The target is a flavodoxin from Halanaerobiaceae.

Target sequence: MKNLVLYYSLNGNTDFVAKKLAEKLDADIVMLEPIKGYPKGFVKYIIGGFQSLFKIKVAIQPIEVNLADYDQIVIGSPVWASSMTPPIRSLLTDNQIEGKNVVLFCTYQGQAGKVFDHIEELIGKNNIIDRLEFKNPLKKRETTIKNIENWTVNTTG

Starting minibinder: HPSKREAVERILKAIASEREQARELVEQIKAVSESDPELRERLKRRLKRRAVHLQEQVHDFFLQNDVSEEYEAAIAAEFLRFFAVAAEVLQ

Modelled complex:
Amino acid sequence: MKNLVLYYSLNGNTDFVAKKLAEKLDADIVMLEPIKGYPKGFVKYIIGGFQSLFKIKVAIQPIEVNLADYDQIVIGSPVWASSMTPPIRSLLTDNQIEGKNVVLFCTYQGQAGKVFDHIEELIGKNNIIDRLEFKNPLKKRETTIKNIENWTVNTTG
Amino acid sequence: HPSKREAVERILKAIASEREQARELVEQIKAVSESDPELRERLKRRLKRRAVHLQEQVHDFFLQNDVSEEYEAAIAAEFLRFFAVAAEVLQ
């Protein structure tokens, strides 16, 4: 079983969780990089929120791995406007992810919203084996680490 | 290269113009007969394309320009007013 963690992180919350999950799974880890970043200041939340609400894609740097090499993929996103971030939407719409075991996770301050429903709409040709929610993980580091350590992944060999 | 003030005025005018055009399109969408859902969806797609283009202009503006908090707030407020119009029928 070869594991890959694919995620996007703006403020480090998703990055923290992604790195802990990758450590637990002995997984390769790739953070998506939008070609255009998000601007400084509070306006980034307005732009990112608009993009997420209206399901807008953004161009991302090529991922430096071949997805076909992996049996299980972990996909992680912050929740923006009750949905996935635009870099994750671009990954899922521009790459054919099929026949994989998939674990989903999200990070959020308020609520997870429809993030998993929206991701699953784009990747329904996969076996979604778990869905993990992490509220404010950087503010709850010890709790987050404990929850990841106690998490039992369903393996399908 | 225009000055920062001129660039700010230009993006504010662009957002306001798009908001007025979006208002007209929203009223057209609301007026579509219940028996013609294809027209309604076609008009919604047109509104979405215009909204996507405008947010790209605003996004690029902030990546290319380091403006005062006052200018940032003014542009953000105008974009949120556009956002509210588009959201009446798109979300």
């Amino acid at each position: 079983m070869k594991n890959l963690v694919l995620y996007y992180s703006l403020n480090g919350n998703t990055d923290f969780v992604a790195k802990k999950l990758a450590e637990k799974l002995d997984a390769d880890i790739v953070m998506l990089e939008p070609i255009k970043g998000y601007p400084k200041g509070f306006v980034k939340y307005i732009i990112g929120g608009f993009q997420s609400l209206f399901k807008i894609k953004v161009a991302i740097q090529p991922i430096e791995v071949n997805l076909a090499d992996y049996d299980q993929i972990v996909i992680g996103s912050p929740v923006w406007a009750s949905s996935m971030t635009p870099p994750i939407r671009s990954l899922l719409t521009d790459n054919q992810i099929e026949g994989k075991n998939v674990v989903l996770f999200c990070t959020y301050q308020g609520q997870a919203g429809k993030v998993f429903d929206h991701i699953e709409e784009l990747i329904g040709k996969n076996n979604i084996i778990d869905r993990l929610e992490f509220k404010n993980p950087l503010k709850k580091r010890e709790t987050t680490i404990k929850n990841i350590e106690n998490w039992t992944v369903n393996t399908t060999g | 290269h225009p000055s920062k003030r001129e660039a700010v005025e230009r993006i504010l005018k662009a957002i306001a113009s798009e908001r007025e055009q979006a208002r007209e399109l929203v009223e057209q969408i609301k007026a579509v007969s219940e028996s013609d859902p294809e027209l309604r969806e076609r008009l919604k797609r047109r509104l979405k394309r215009r909204a996507v283009h405008l947010q790209e202009q605003v996004h690029d503006f902030f990546l290319q320009n380091d403006v005062s908090e006052e200018y940032e707030a003014a542009i953000a407020a105008e974009f949120l007013r556009f956002f509210a119009v588009a959201a009446e029928v798109l979300q």

All structures and binding effects here are model predictions, and experiments might show something different.

We begin with K48L+H59Q+A73T on the binder. K48 hydrogen-bonds to the backbone of target F54, and A73 grazes target F42. H59 lies against target Y38 and I47 and hydrogen-bonds to Q51 and the G37 backbone. The variant is predicted to bind better and becomes the working design. Q59 keeps both hydrogen bonds and the I47 contact, while L48 and T73 only brush the target. The contacts don't explain the gain.

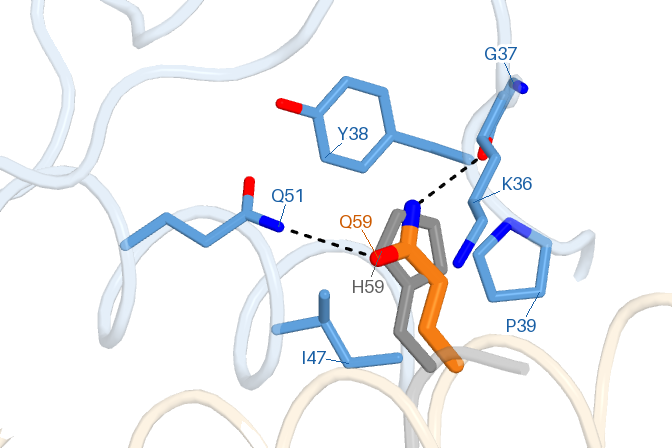
H59Q near target G37, I47 and Q51, with the old side chain gray, the new one orange and target residues blue. Each close-up shows one of several predicted models, with close polar atoms joined by dashes; the text goes by what most predictions agree on, which may be fewer bonds.

Next comes Q55R+L63E+L80F. Q55 touches target F50 and hydrogen-bonds to Q51, L63 covers the target's K36–P39 loop, and L80 meets target I46. Predicted affinity decreases sharply. No reliable complex emerges, but a charge at 63 may be a poor substitute for leucine's nonpolar packing.

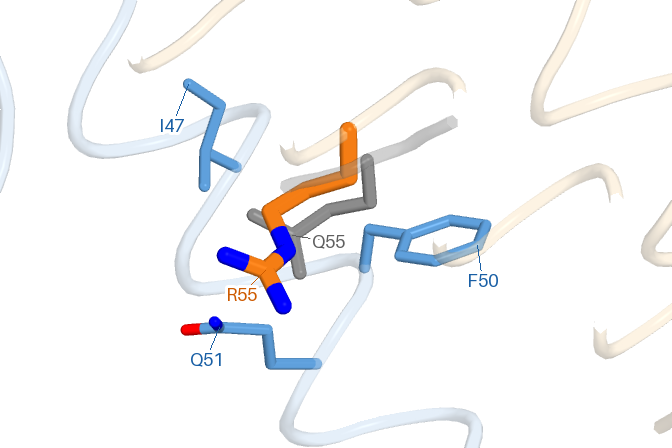
Q55R beside target I47, F50 and Q51.

In E72I+F79I+F83V, E72 starts out hydrogen-bonded to the backbone of target F42 and V43, while the two phenylalanines cover target I46, F50, L53 and F54. The calculation strongly disfavors this variant. I72 cannot make those bonds, I79 loses I46, and V83 loses F54. Short, branched side chains probably fit this hydrophobic face poorly.

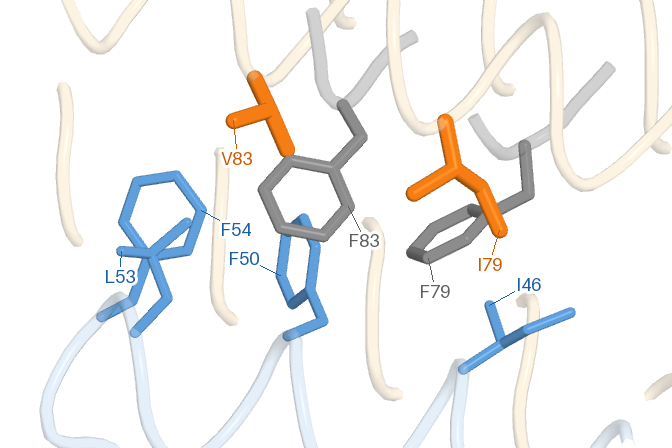
F83V and F79I with target I46, F50, L53 and F54.

F62T+E72Q+F82L changes E72 again, along with F62, which rests on target P39 and V43, and F82, which has no steady partner here. It is predicted to bind much worse. T62 reaches the same residues with less nonpolar surface, and Q72 bonds only to F42. Either change could weaken this end of the interface.

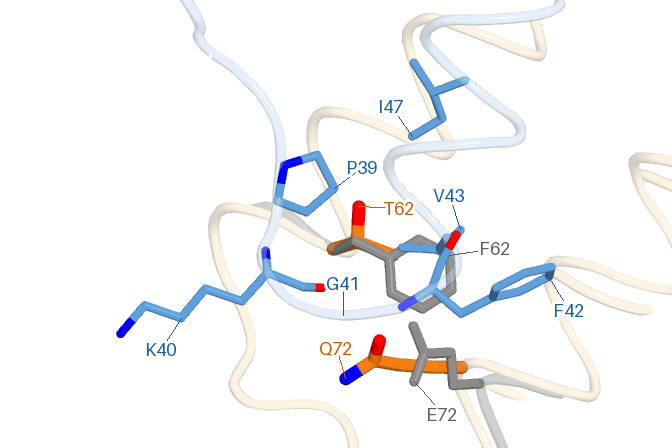
E72Q and F62T near target P39, F42 and V43.

Take L63N+A76D+F79M. L63 sits on the target loop, A76 against target F42, and F79 across target I46 and F50. The combination is predicted to be very damaging. The model finds no convincing placement, perhaps because two nonpolar contacts turn polar, with an aspartate facing an aromatic ring.

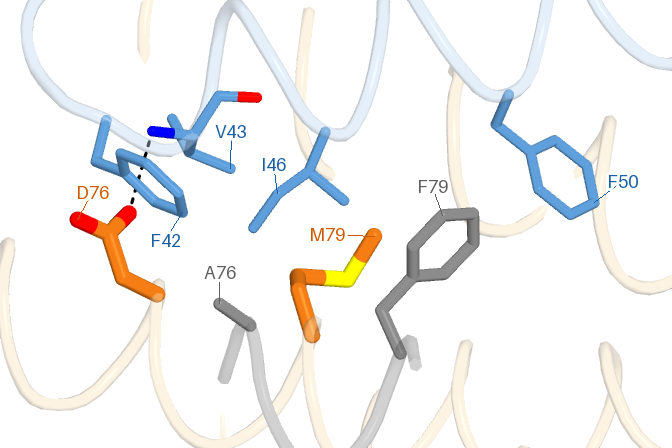
A76D and F79M facing target F42, I46 and F50.

L48V+L63E+L80V replaces three leucines, which respectively brush target F54, cover the loop and touch target I46. Predicted affinity decreases steeply, leaving the binding geometry uncertain. L63 is a recurring suspect, though it never changes alone.

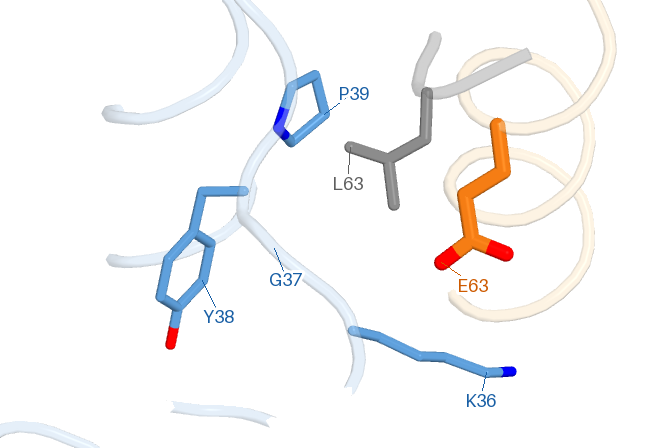
L63E beside target K36, G37, Y38 and P39.

Now consider Q59W+F62P+E72T. Q59 bonds to target G37 and Q51, F62 lies on target P39 and V43, and E72 bonds to the target backbone. This variant is heavily disfavored by the calculation. W59 reaches more target residues but gives up the Q51 bond, P62 loses V43, and T72 hardly makes contact. Proline may also distort the binder's second helix.

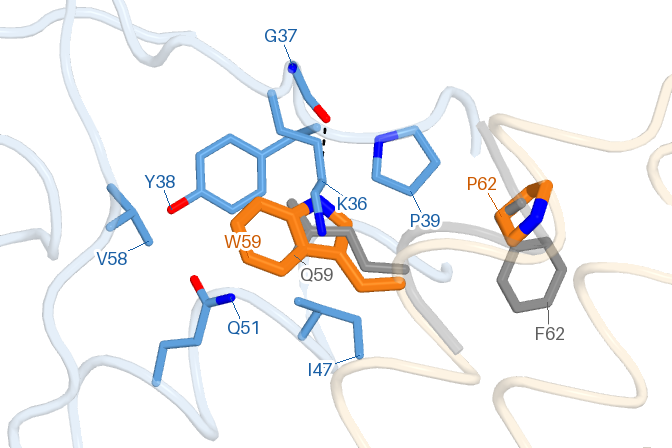
Q59W and F62P near target G37, Y38, P39, I47 and Q51.

F62I+E72M+A76Y alters three residues gathered around target P39, F42 and V43. It is predicted to bind far worse, with no dependable arrangement of the two proteins. Methionine cannot replace glutamate's hydrogen bonds, and tyrosine may be too large for the space alanine occupies against F42.

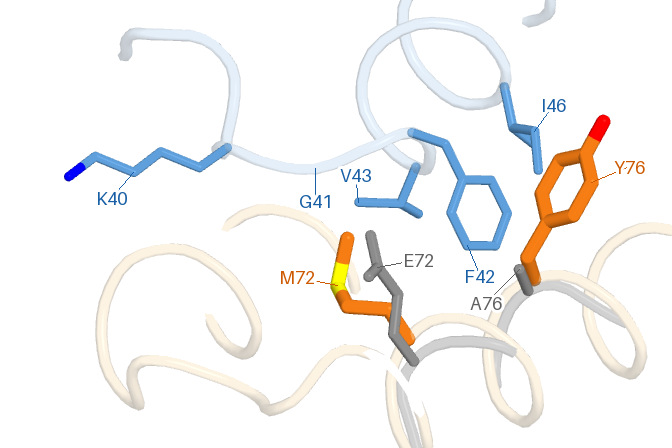
A76Y and E72M near target F42 and V43, with the variant laid onto the earlier design's pose.

With F62Y+L80F+Q91W, the outgoing residues are F62 on target P39 and V43, L80 on target I46, and the terminal Q91, which grazes target L53 and F54. Predicted affinity decreases greatly. There is no trustworthy complex to inspect, though all three side chains grow, so crowding is plausible.

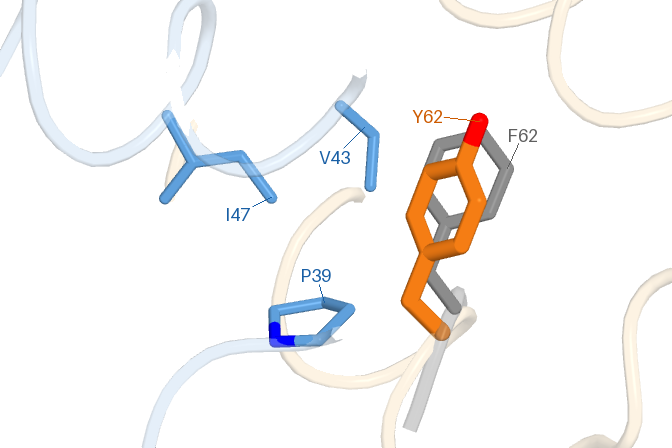
F62Y among target P39, V43 and I47.

E56Q+F62Y+L80M revisits the same F62 and L80 contacts and adds E56, which lightly touches target K36. The variant is predicted to bind worse. All three replacements keep their partners, although binder E72 no longer packs against target V43. The tyrosine hydroxyl may suit this nonpolar spot poorly, but its effect isn't isolated.

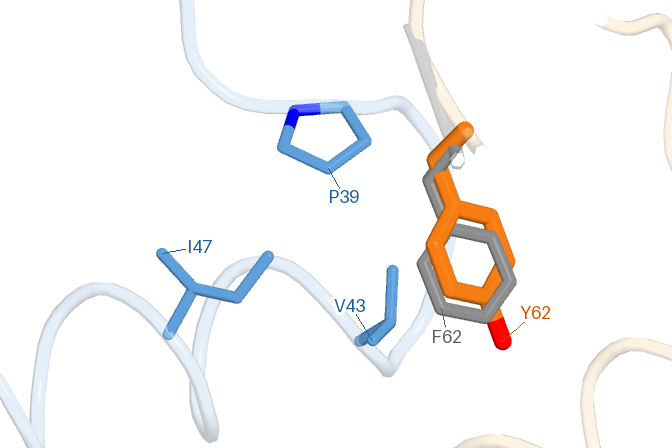
F62Y with target P39, V43 and I47.

We turn to Q59Y+D60W+F79V. Q59 bonds to target G37 and Q51, D60 forms a salt bridge with target K36, and F79 spans target I46 and F50. The calculation strongly disfavors it and settles on no clear complex. Losing the charge pair, adding bulk by the loop and shrinking 79 could each contribute.

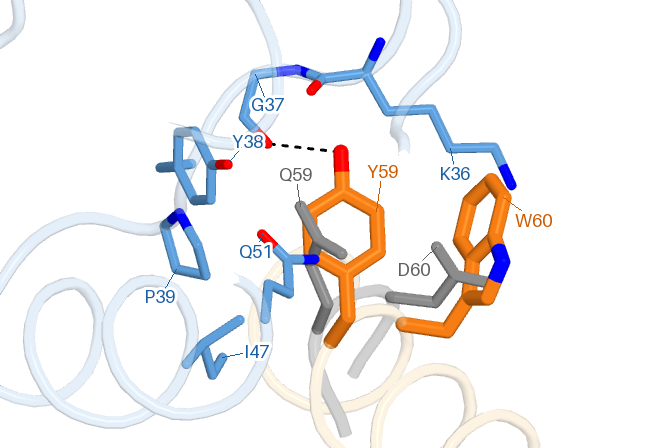
Q59Y and D60W near target K36, G37 and Q51.

E56D+F62N+F79M shortens the glutamate near target K36 and replaces the rings lying on target P39 and V43 and on I46 and F50. These edits are predicted to be severely damaging. The placement is unreliable, but losing two broad hydrophobic surfaces is a likely cause.

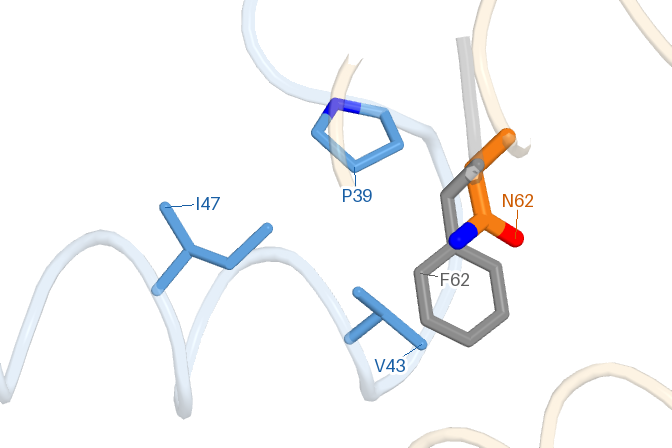
F62N next to target P39, V43 and I47.

In A51E+E72F+F83I, A51 originally touches target F50, E72 bonds to the target backbone, and F83 covers target F50, L53 and F54. Predicted affinity decreases markedly, and no credible complex forms. The edits may mismatch both areas, putting charge against F50 and a ring where the backbone offers hydrogen bonds.

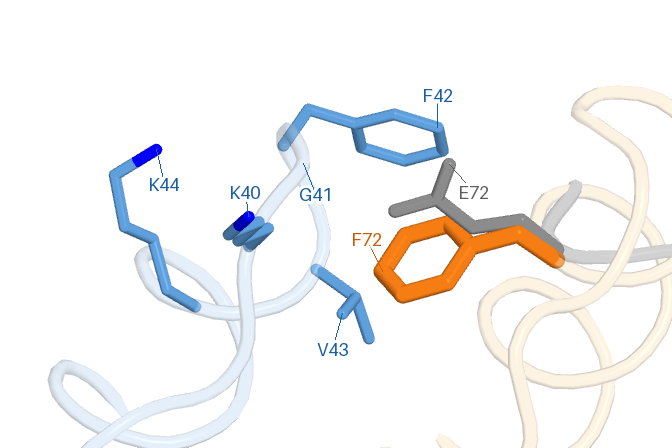
E72F near target F42 and V43, with the variant laid onto the earlier design's pose.

Then comes E41R+F83A+Q91V. E41 has no stable target contact, F83 lies on target F50, L53 and F54, and Q91 skims the latter two. This variant is predicted to bind better and becomes the working design. R41 stays off the interface, A83 touches only F50, and V91 packs against L53 and F54. Binder V58, F82 and A86 gain contacts with target I47, F50 and F54 respectively, although E72 loses its backbone bonds. Removing the large ring may let the helices settle closer, with valine extending the hydrophobic contact.

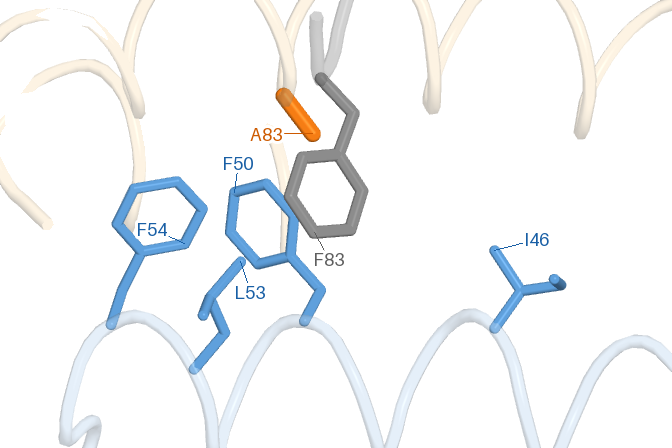
F83A facing target I46, F50, L53 and F54.

From that new base, L80D+F82L+L90M changes residues touching target I46, F50 and F54, in that order. It is predicted to bind worse. D80 scarcely reaches I46 and L82 leaves F50. M90 keeps F54, but binder A87 loses it. Thinner hydrophobic coverage probably accounts for the decline.

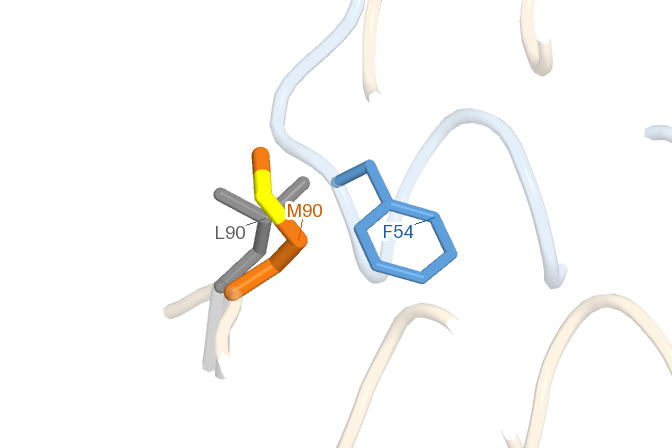
L90M beside target F54.

L48K+Q55G+Q59R edits L48, which brushes target F54, Q55, which lies on target F50 and Q51, and Q59, which bonds to target G37 and Q51. Predicted affinity is about unchanged, so the working design stays. K48 bonds to the backbone of target F54 and K55, R59 to that of K36 and G37, and binder E56 pairs with K36. These polar gains may offset the lost Q51 bond and reduced packing.

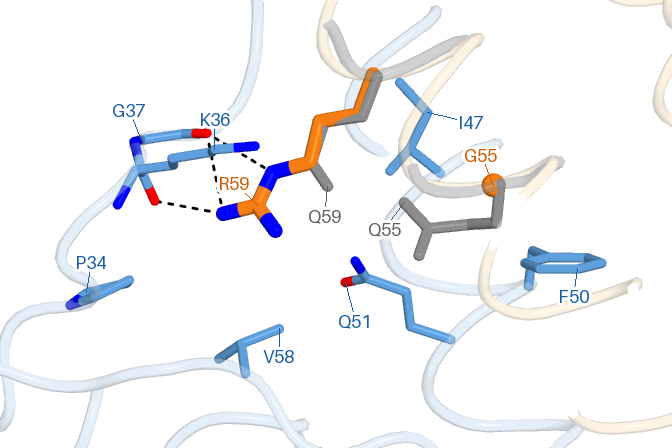
Q59R and Q55G near target K36, G37, F50 and Q51.

In L80K+A83G+A87K, the original residues touch target I46, F50 and F54 respectively. The edits are predicted to be tolerated, with no real gain, and are not carried forward. G83 makes only light contact, while K80 and K87 keep their partners. Lysine's long hydrocarbon stem can probably pack while its charge stays in water.

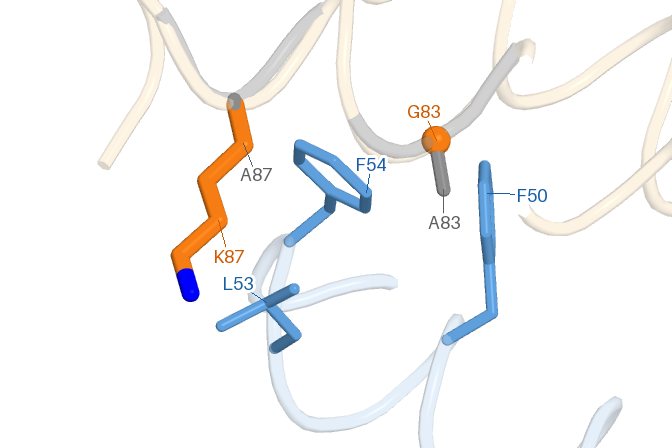
A83G and A87K with target F50, L53 and F54.

L63S+A83I+L90A replaces L63 on the target loop, A83 on target F50 and L90 on target F54. Predicted affinity decreases substantially. S63 loses hold of the loop, while I83 and A90 keep their partners. Binder V58 and F82 lose their packing, and Q59 its bond to target Q51. Serine probably leaves the loop uncovered, and isoleucine may push the helices away.

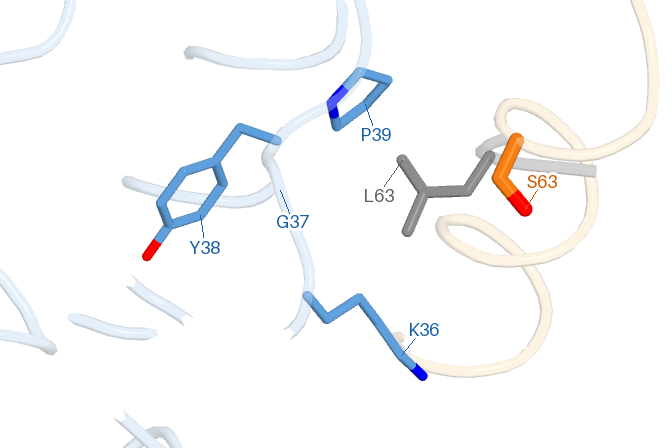
L63S beside target K36, G37, Y38 and P39.

The best design overall, predicted to bind better than the start and with a confidently modelled interface, carries E41R+K48L+H59Q+A73T+F83A+Q91V.

Final sequence: HPSKREAVERILKAIASEREQARELVEQIKAVSESDPELRRRLKRRLLRRAVHLQEQVQDFFLQNDVSEEYETAIAAEFLRFAAVAAEVLV

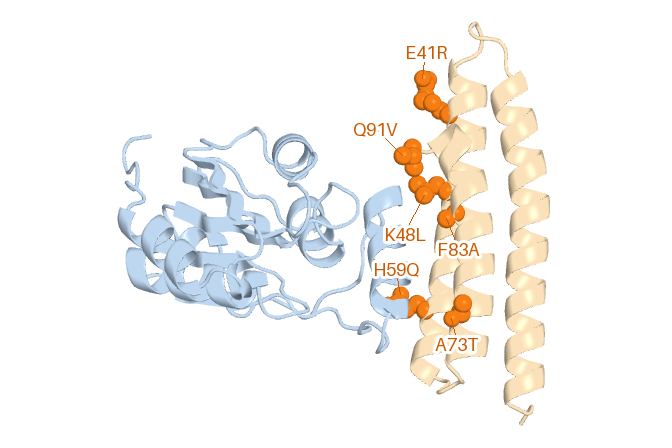
The final complex, with the target pale blue, the binder pale orange and side chains that differ from the start as orange spheres.

So what does this target want? The predictions favor two binder helices covering its hydrophobic face, from F42 to F54, and the neighboring K36–P39 loop. Since edits always come in groups, the preference at each position is an inference.

At the loop, the predictions favor phenylalanine at binder position 62, leucine at 63, and D60 paired with target K36. Position 59 suits glutamine or arginine, which can hydrogen-bond to the loop backbone. Glutamate appears preferred at 72, although its hydrogen bonds are absent from the best design.

Along the target's helical face, they favor phenylalanine at binder positions 79 and 82, small residues at 76 and 83, and leucine or lysine at 80. Nonpolar L90 and V91 complete the cover over target L53 and F54.

They disfavor polar residues at 63, large rings at 59 and 60, and valine or isoleucine at 79 and 83. They also disfavor the replacements tried at 62 and 72, and acidic residues facing target F42, I46 or F50.